Designing a nanobody against a Selenomonas DUF4258 domain-containing protein

The surface to be covered on this target, a DUF4258 domain-containing protein from Selenomonas, spans helices, strands and loops. The helical part carries arginines, a histidine and a glutamate. The strands mix arginines with isoleucines, a threonine and a tyrosine, while the loops offer both an acidic stretch and basic side chains.

Target sequence: MEIEDIRKVYADHGMKIVGHAERRMRERHIELYEIRDAILHGEIIEARYDEEPRPRYLILKAAKGCAPLHVILGVDWRTVDVITAYRPNPQKWDSTFRYRRD

Starting nanobody sequence: QVQLQESGGGLVQAGGSLRLSCTTSGFDDDLDTMSWFRQAPGEEREFVGRIFLYSGKTRYADSVKGRFTISRDNAKNTFYLQMNSLKTEDTAVYYCAAYDYPDGKLYWGQGTQVTVSS

Predicted complex (target, then binder):
């Protein structure tokens, strides 16, 4: 799926934040509006199609003056599950937070 | 540092049972999957089974379905492979492997030897 496909599923069905992701958001001080913003305005930087039960997408949202965010989504034609979310580590990701450092 | 350590390997008679453990440390708790693989001498590493940590769902290679079970201890960062009805063809070094989302890497343990005698 492309990011526009994901946004359509989100518009039609909303999102479900799984228990693991909800706990991580509290621990990492990631608010619900940041997740929505990542879905609506972020970009897919990785996709894993061999994962069950659904393909997984790594979404990047980065904007000037805002901390970058990574969100992992499990998506099919009826659901958007938020699997986890974290602030990317600049020692492991390049300055754009799109590519892993070697 | 991310580390995985297998234990519980050994010598067992065919038809017997053995439980392997995989203890994890150094992860940020964003693991997606924990998998078991095995490798017999002179053969390629073979998938045994996998647990998807956010759902608890498991998958197994056909050769071990119904005989092997993966589980986890939520209070400890420990995963188990329960092996029942063992056969001589199950003889191998068994490895655990974990996929960590922040690192985007599959991490491997050092392996534990399982030998099934007739």
């Amino acid at each position: 799926m492309e990011i526009e496909d994901i946004r359509k599923v989100y518009a039609d069905h909303g999102m479900k934040i799984v228990g693991h992701a909800e706990r991580r958001m509290r621990e990492r001080h990631i608010e619900l509006y940041e997740i929505r913003d990542a879905i609506l305005h972020g970009e897919i930087i990785e996709a894993r199609y061999d994962e069950e039960p659904r393909p997984r997408y790594l979404i990047l949202k980065a904007a000037k003056g805002c901390a970058p965010l990574h969100v992992i989504l499990g998506v099919d034609w009826r659901t958007v599950d938020v699997i986890t979310a974290y602030r990317p580590n600049p020692q492991k990701w390049d300055s754009t937070f799109r590519y892993r450092r070697d | 540092q991310v580390q995985l350590q297998e234990s519980g390997g050994g010598l067992v008679q065919a038809g017997g049972s053995l439980r392997l453990s995989c203890t994890t440390s150094g992860f940020d708790d964003d693991l997606d999957t924990m998998s078991w693989f095995r490798q017999a001498p002179g053969e390629e590493r073979e998938f045994v089974g996998r647990i998807f940590l956010y759902s608890g769902k498991t998958r197994y290679a056909d050769s071990v379905k119904g005989r092997f079970t993966i589980s986890r201890d939520n209070a400890k960062n420990t995963f188990y492979l329960q092996m029942n009805s063992l056969k001589t063809e199950d003889t191998a070094v068994y490895y655990c492997a974990a996929y960590d989302y922040p690192d985007g890497k599959l991490y491997w343990g050092q392996g534990t030897q399982v030998t099934v005698s007739s």

All structures and outcomes here are computed predictions, and none comes from an assay. Residues are numbered sequentially along each chain, without an antibody numbering scheme, and the binder's three binding loops are CDR1, CDR2 and CDR3. Each mutant is made from the best binder so far, called the reference, and compared with it.

1. What does tryptophan in place of Phe52, in CDR2, do to the starting design? Prediction: The modelled interaction gets much stronger. The starting nanobody has no reliable placement on the target, whereas in the mutant Trp52 lies against target Glu51 and Glu52 and hydrogen-bonds to Glu51. The indole offers a broader face than phenylalanine and an NH donor, which may suit this acidic loop. This mutant becomes the reference.

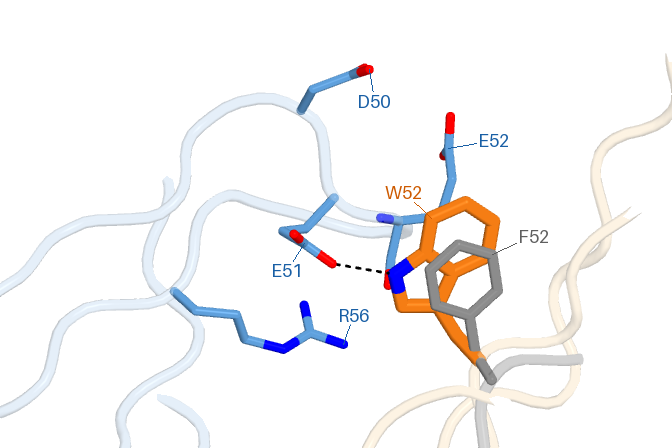
Tryptophan (orange) in place of Phe52 (gray), with target Asp50, Glu51, Glu52 and Arg56 in blue. Dashes in these pictures mark polar contacts in a single prediction; the text goes by what most predictions agree on, which may be fewer bonds.

2. How does the binder fare with glycine in place of Asp32, in CDR1? Prediction: The modelled interaction gets much weaker. Although close to the like charge of target Glu51, Asp32 forms a salt bridge with target Arg56, and glycine makes no lasting contact. Among other shifts, binder Arg59 loses its bridge to target Asp50, suggesting that the damage spreads beyond one charge pair.

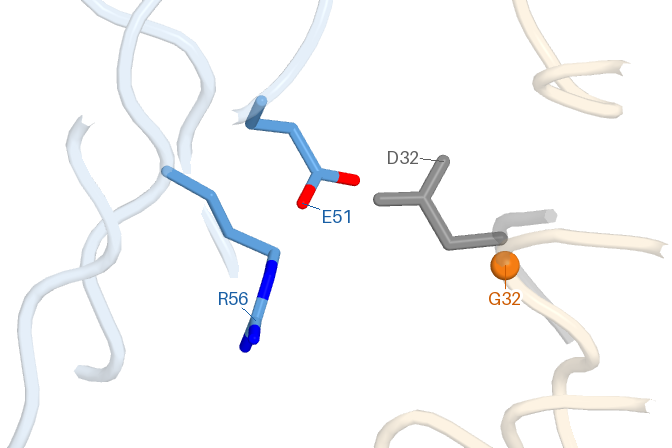
Glycine in place of Asp32, with target Glu51 and Arg56.

3. What follows from lysine in place of Trp52? Prediction: A much weaker modelled interaction results. With the ring that rested on target Glu51 and Glu52 gone, the binder can no longer be placed reliably. A positive charge might seem a natural partner for glutamates, but it apparently cannot stand in for the indole.

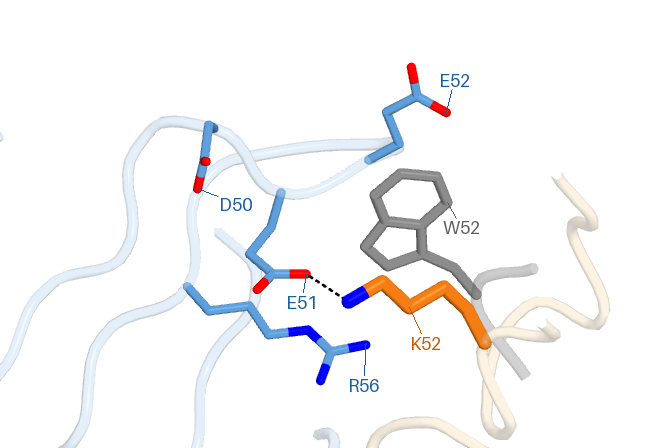
Lysine in place of Trp52, with target Asp50, Glu51 and Glu52.

4. What is the effect of threonine in place of Tyr101, in CDR3? Prediction: The modelled interaction weakens. Tyrosine touches target Arg48, Arg56 and Ile72 and has a backbone hydrogen bond with target Arg100. The small, polar threonine keeps only the Ile72 contact and may fill the space less well. Binder Asp28 also loses a backbone hydrogen bond with target Arg28.

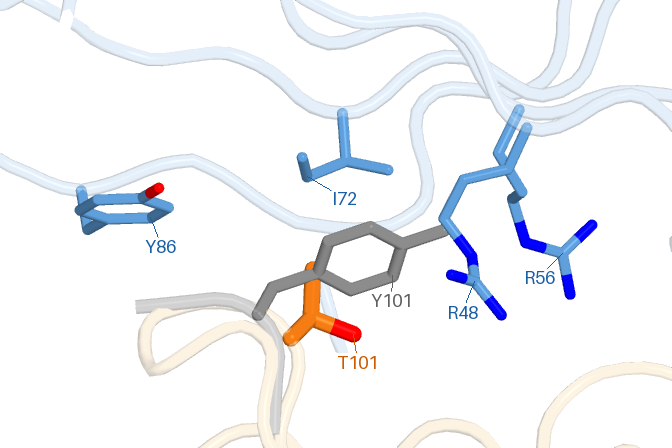
Threonine in place of Tyr101, with target Arg48, Arg56 and Ile72.

5. What happens with methionine in place of Trp52? Prediction: The modelled interaction becomes far weaker. Methionine still meets target Glu52 but gives up the packing and hydrogen bond with Glu51. Nearby, binder Ser55 and Lys57 lose contacts with the same loop. New contacts elsewhere, including a salt bridge from binder Asp32 to target Arg48, do not appear to compensate.

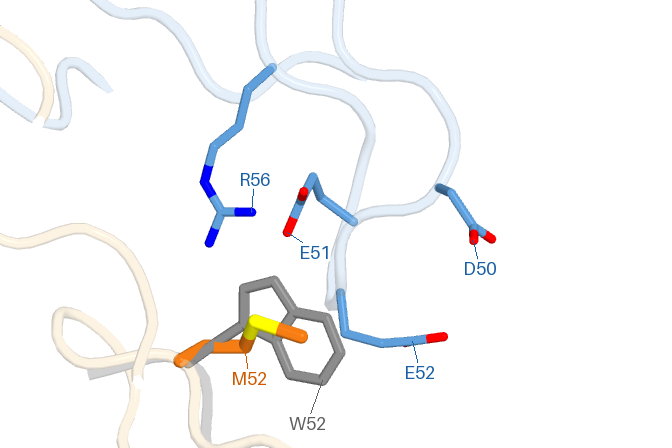
Methionine in place of Trp52, with target Asp50, Glu51 and Glu52.

6. What comes of two CDR1 substitutions, threonine in place of Asp29 and glutamine in place of Asp30? Prediction: Together they greatly weaken the modelled interaction, leaving no dependable binding arrangement. In the reference, Asp29 has a backbone hydrogen bond with target Arg24, while Asp30 forms salt bridges with target Arg24 and Arg28 and hydrogen bonds with His20 and Thr84. Removing negative charge beside the arginines is a plausible cause, though the two effects cannot be separated.

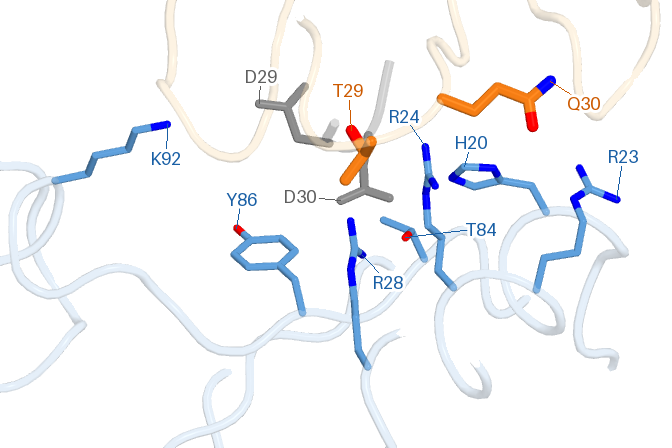
Threonine in place of Asp29 and glutamine in place of Asp30, overlaid on the reference's pose, with target His20, Arg24, Arg28 and Thr84.

7. How does tyrosine in place of Trp52 compare? Prediction: The modelled interaction is much weaker. Like tryptophan, tyrosine rests on target Glu51 and Glu52 and hydrogen-bonds to Glu51. The only contact lost is the backbone hydrogen bond between binder Asp28 and target Arg28, so the contacts do not readily explain so large a drop.

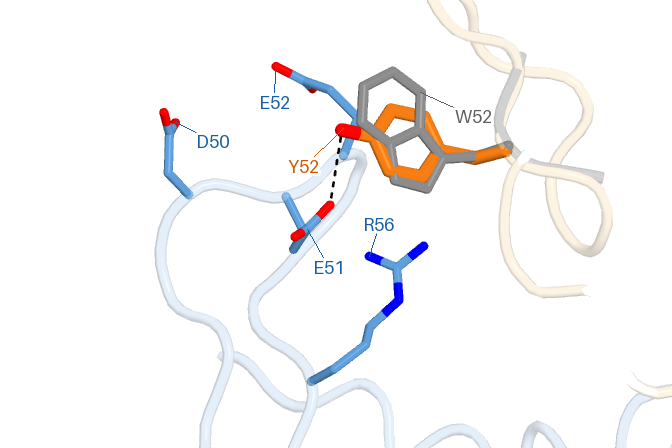
Tyrosine in place of Trp52, with target Asp50, Glu51 and Glu52.

8. What about histidine in place of Trp52 together with glutamate in place of Pro102, in CDR3? Prediction: This pair makes the modelled interaction far weaker, and the binder's position becomes uncertain. In the reference, Trp52 covers the acidic loop, while Pro102 sits against target Tyr86 and has a backbone hydrogen bond with target Arg100. The smaller ring, the loss of proline's rigidity, or both could be responsible.

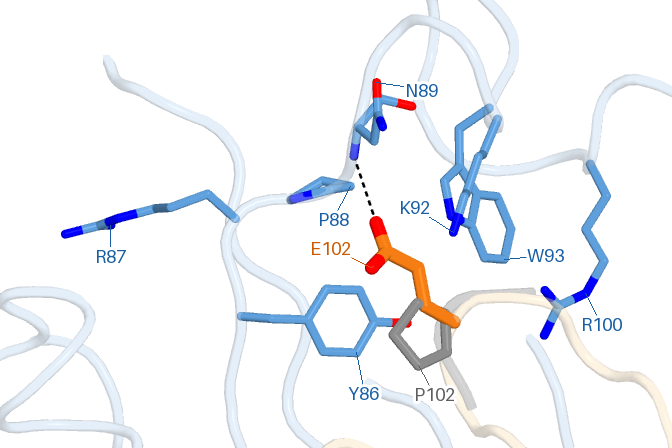
Glutamate in place of Pro102, with target Tyr86, Lys92, Trp93 and Arg100.

9. What does lysine in place of Tyr101 do? Prediction: It greatly weakens the modelled interaction, and no convincing complex emerges. Tyrosine lies against target Arg48, Arg56 and Ile72. Lysine would bring a positive charge beside two arginines and a hydrophobic side chain, probably an unfavorable setting.

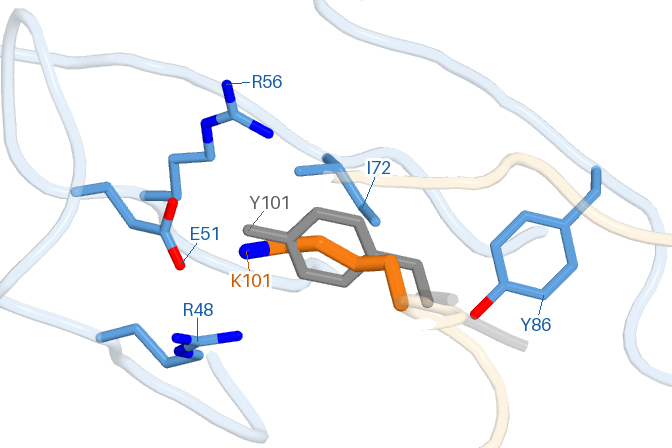
Lysine in place of Tyr101, with target Arg48, Arg56 and Ile72.

10. How does the binder respond to isoleucine in place of Lys57, in CDR2? Prediction: The modelled interaction gets stronger. Both side chains lie against target Glu52 and Pro53, so no new partner accounts for the gain. A branched, less flexible hydrocarbon may fit better against the proline ring and the glutamate's carbon chain. The reference now carries Trp52 and Ile57.

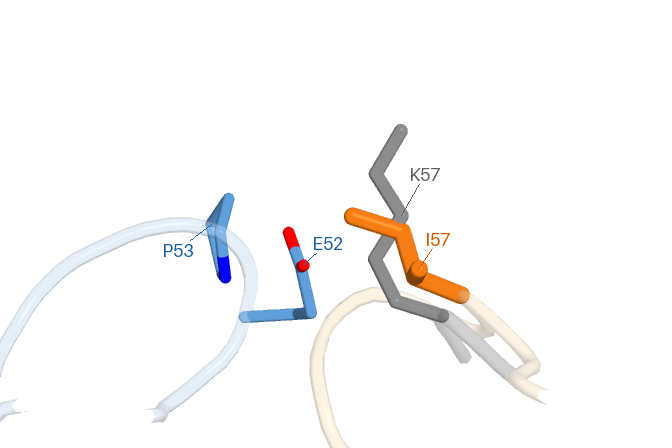
Isoleucine in place of Lys57, with target Glu52 and Pro53.

11. What results from lysine in place of Asp30? Prediction: The modelled interaction gets far weaker. The salt bridges with target Arg24 and Arg28 disappear, as do the hydrogen bonds with His20 and Thr84, and lysine finds no stable partner. Binder Asp29 picks up a bridge to target Arg28 but loses its backbone bond with Arg24. This basic patch seems to call for an acid at binder position 30.

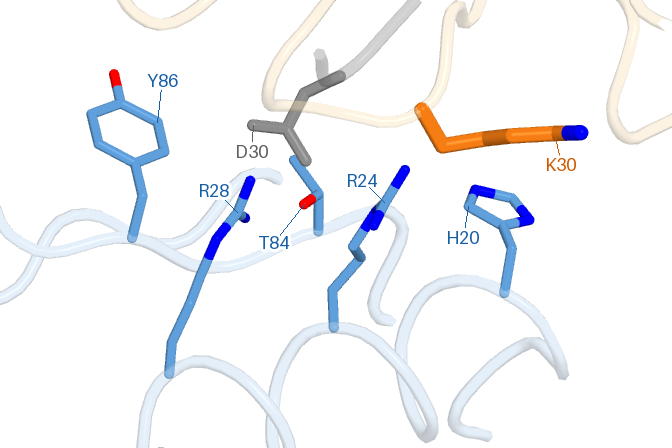
Lysine in place of Asp30, with target His20, Arg24, Arg28 and Thr84.

12. What changes with phenylalanine in place of Tyr101? Prediction: The modelled interaction weakens sharply. Phenylalanine lacks only the hydroxyl and keeps the current reference's contacts with target Arg56 and Ile72. The backbone hydrogen bond with target Arg100 is lost, while binder Asp32 and Arg59 gain contacts. These mixed changes leave the size of the drop unexplained.

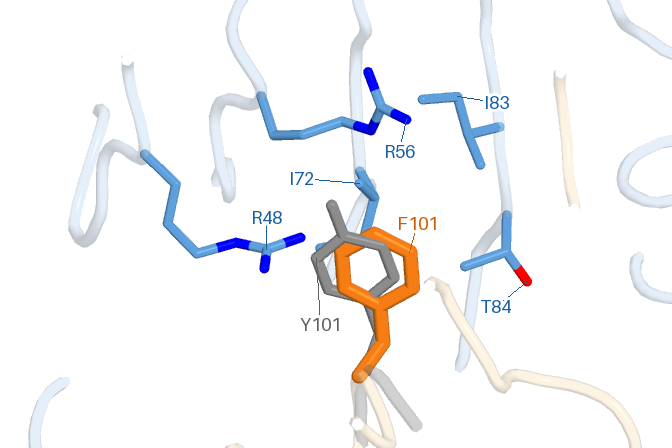
Phenylalanine in place of Tyr101, with target Arg48, Arg56 and Ile72.

13. What is the outcome of lysine in place of Ser55, in CDR2? Prediction: The mutant has a much weaker modelled interaction. Serine nestles against target Pro53. Lysine instead reaches target Asp81 for a salt bridge but comes close to the positive charge of target Arg54. Binder Asp28, Asp29 and Asp30 also lose contacts, suggesting that the long side chain disturbs the fit as far away as CDR1.

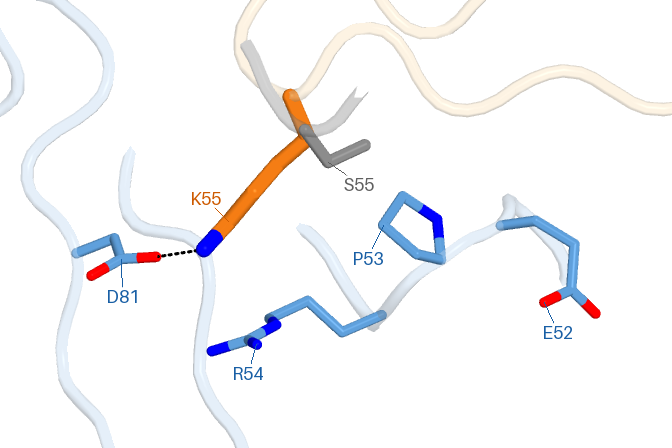
Lysine in place of Ser55, with target Pro53, Arg54 and Asp81.

14. What happens with serine in place of Asp29 and leucine in place of Tyr101? Prediction: The modelled interaction grows stronger. Serine preserves the backbone hydrogen bond with target Arg24. Leucine keeps the contact with target Ile72 but drops those with Arg56 and Arg100, so these seem dispensable at this position. Threonine there also touches only Ile72, and the more hydrophobic leucine may be a better partner for it, but neither substitution is tested alone. Both join the reference.

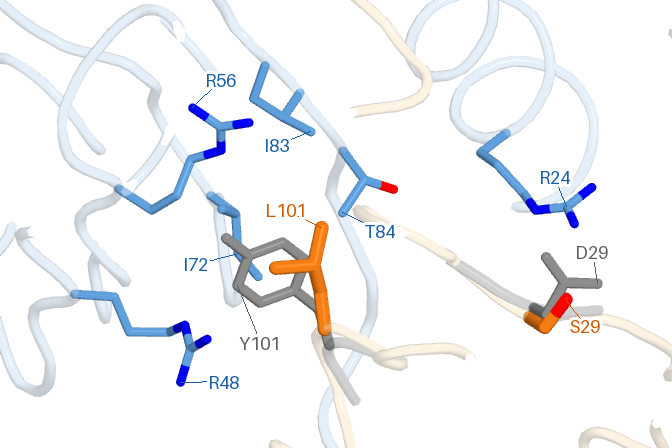
Serine in place of Asp29 and leucine in place of Tyr101, with target Arg24, Arg48, Arg56 and Ile72.

15. How does arginine in place of Asp28, in CDR1, fare? Prediction: The modelled interaction is essentially unchanged. Aspartate forms a salt bridge with target Arg28 but sits near the negative charge of target Glu27. Arginine keeps just the backbone hydrogen bond with target Arg28, so the lost attraction and the relieved repulsion may cancel. The reference retains Asp28.

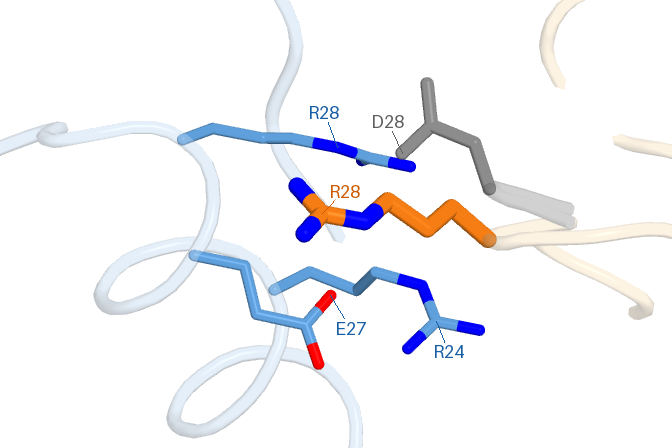
Arginine in place of Asp28, with target Arg24, Glu27 and Arg28.

16. What follows from valine in place of Ile57 plus arginine in place of Tyr99, in CDR3? Prediction: The modelled interaction gets weaker. The shorter valine keeps target Glu52 but no longer reaches Pro53. Arginine still lies against target Arg48 but trades tyrosine's hydrogen bond for a meeting of like charges. Binder Tyr54 also loses its hydrogen bond to target His20. Either substitution could contribute, and neither is kept.

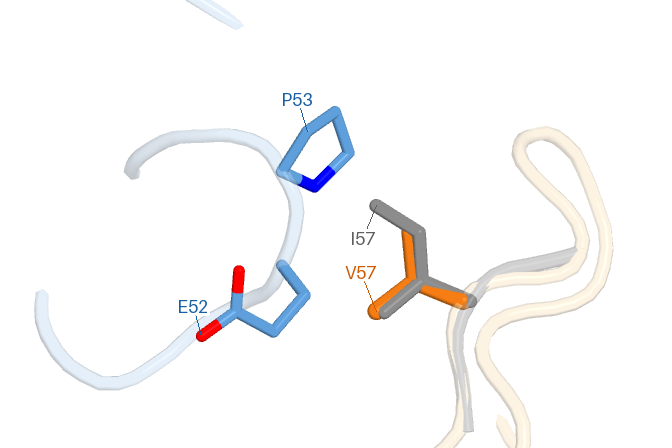
Valine in place of Ile57, with target Glu52 and Pro53.

The best design overall is mutant 14, with serine in place of Asp29, tryptophan in place of Phe52, isoleucine in place of Lys57 and leucine in place of Tyr101. Its interface is predicted with confidence, and its modelled interaction is much stronger than that of the starting nanobody.

Final nanobody sequence: QVQLQESGGGLVQAGGSLRLSCTTSGFDSDLDTMSWFRQAPGEEREFVGRIWLYSGITRYADSVKGRFTISRDNAKNTFYLQMNSLKTEDTAVYYCAAYDLPDGKLYWGQGTQVTVSS

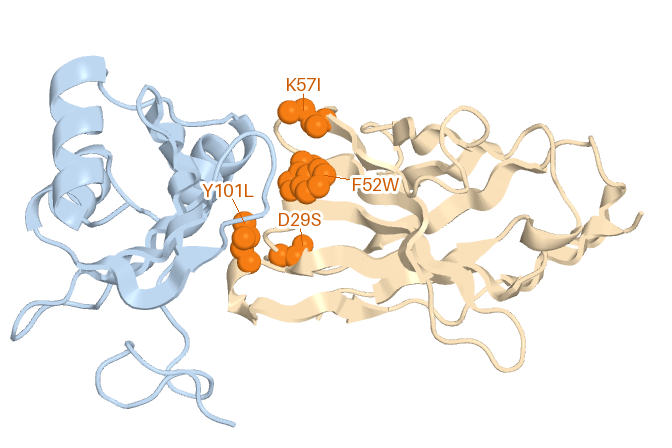
The final complex, with the target in pale blue, the binder in pale orange and the side chains that differ from the start as orange spheres.

What does this target want from a binder? In CDR1, the predictions favor acidic side chains facing its arginines: Asp30 for target Arg24 and Arg28, and Asp32 for target Arg56. Binder positions 28 and 29, which make backbone hydrogen bonds, appear less dependent on charge.

In CDR2, they favor tryptophan at position 52, against target Glu51 and Glu52, over every alternative tried. Around target Pro53 they prefer a small serine at binder position 55 and a hydrophobic isoleucine at 57. Binder Tyr54, on target His20 and Ile83, and binder Arg59, bridging to target Asp50 and Glu52, also take part, though neither is varied.

In CDR3, the favored design sets Tyr99 against target Arg48, Leu101 against target Ile72, Pro102 against target Tyr86 and Asp103 beside target Lys92. The support for Leu101 comes only in combination with Ser29.

The predictions argue against lysine at binder positions 30, 52, 55 and 101, glycine at 32, and threonine or phenylalanine at 101. They also caution against assuming that aromatic side chains are interchangeable, even when their contacts look alike.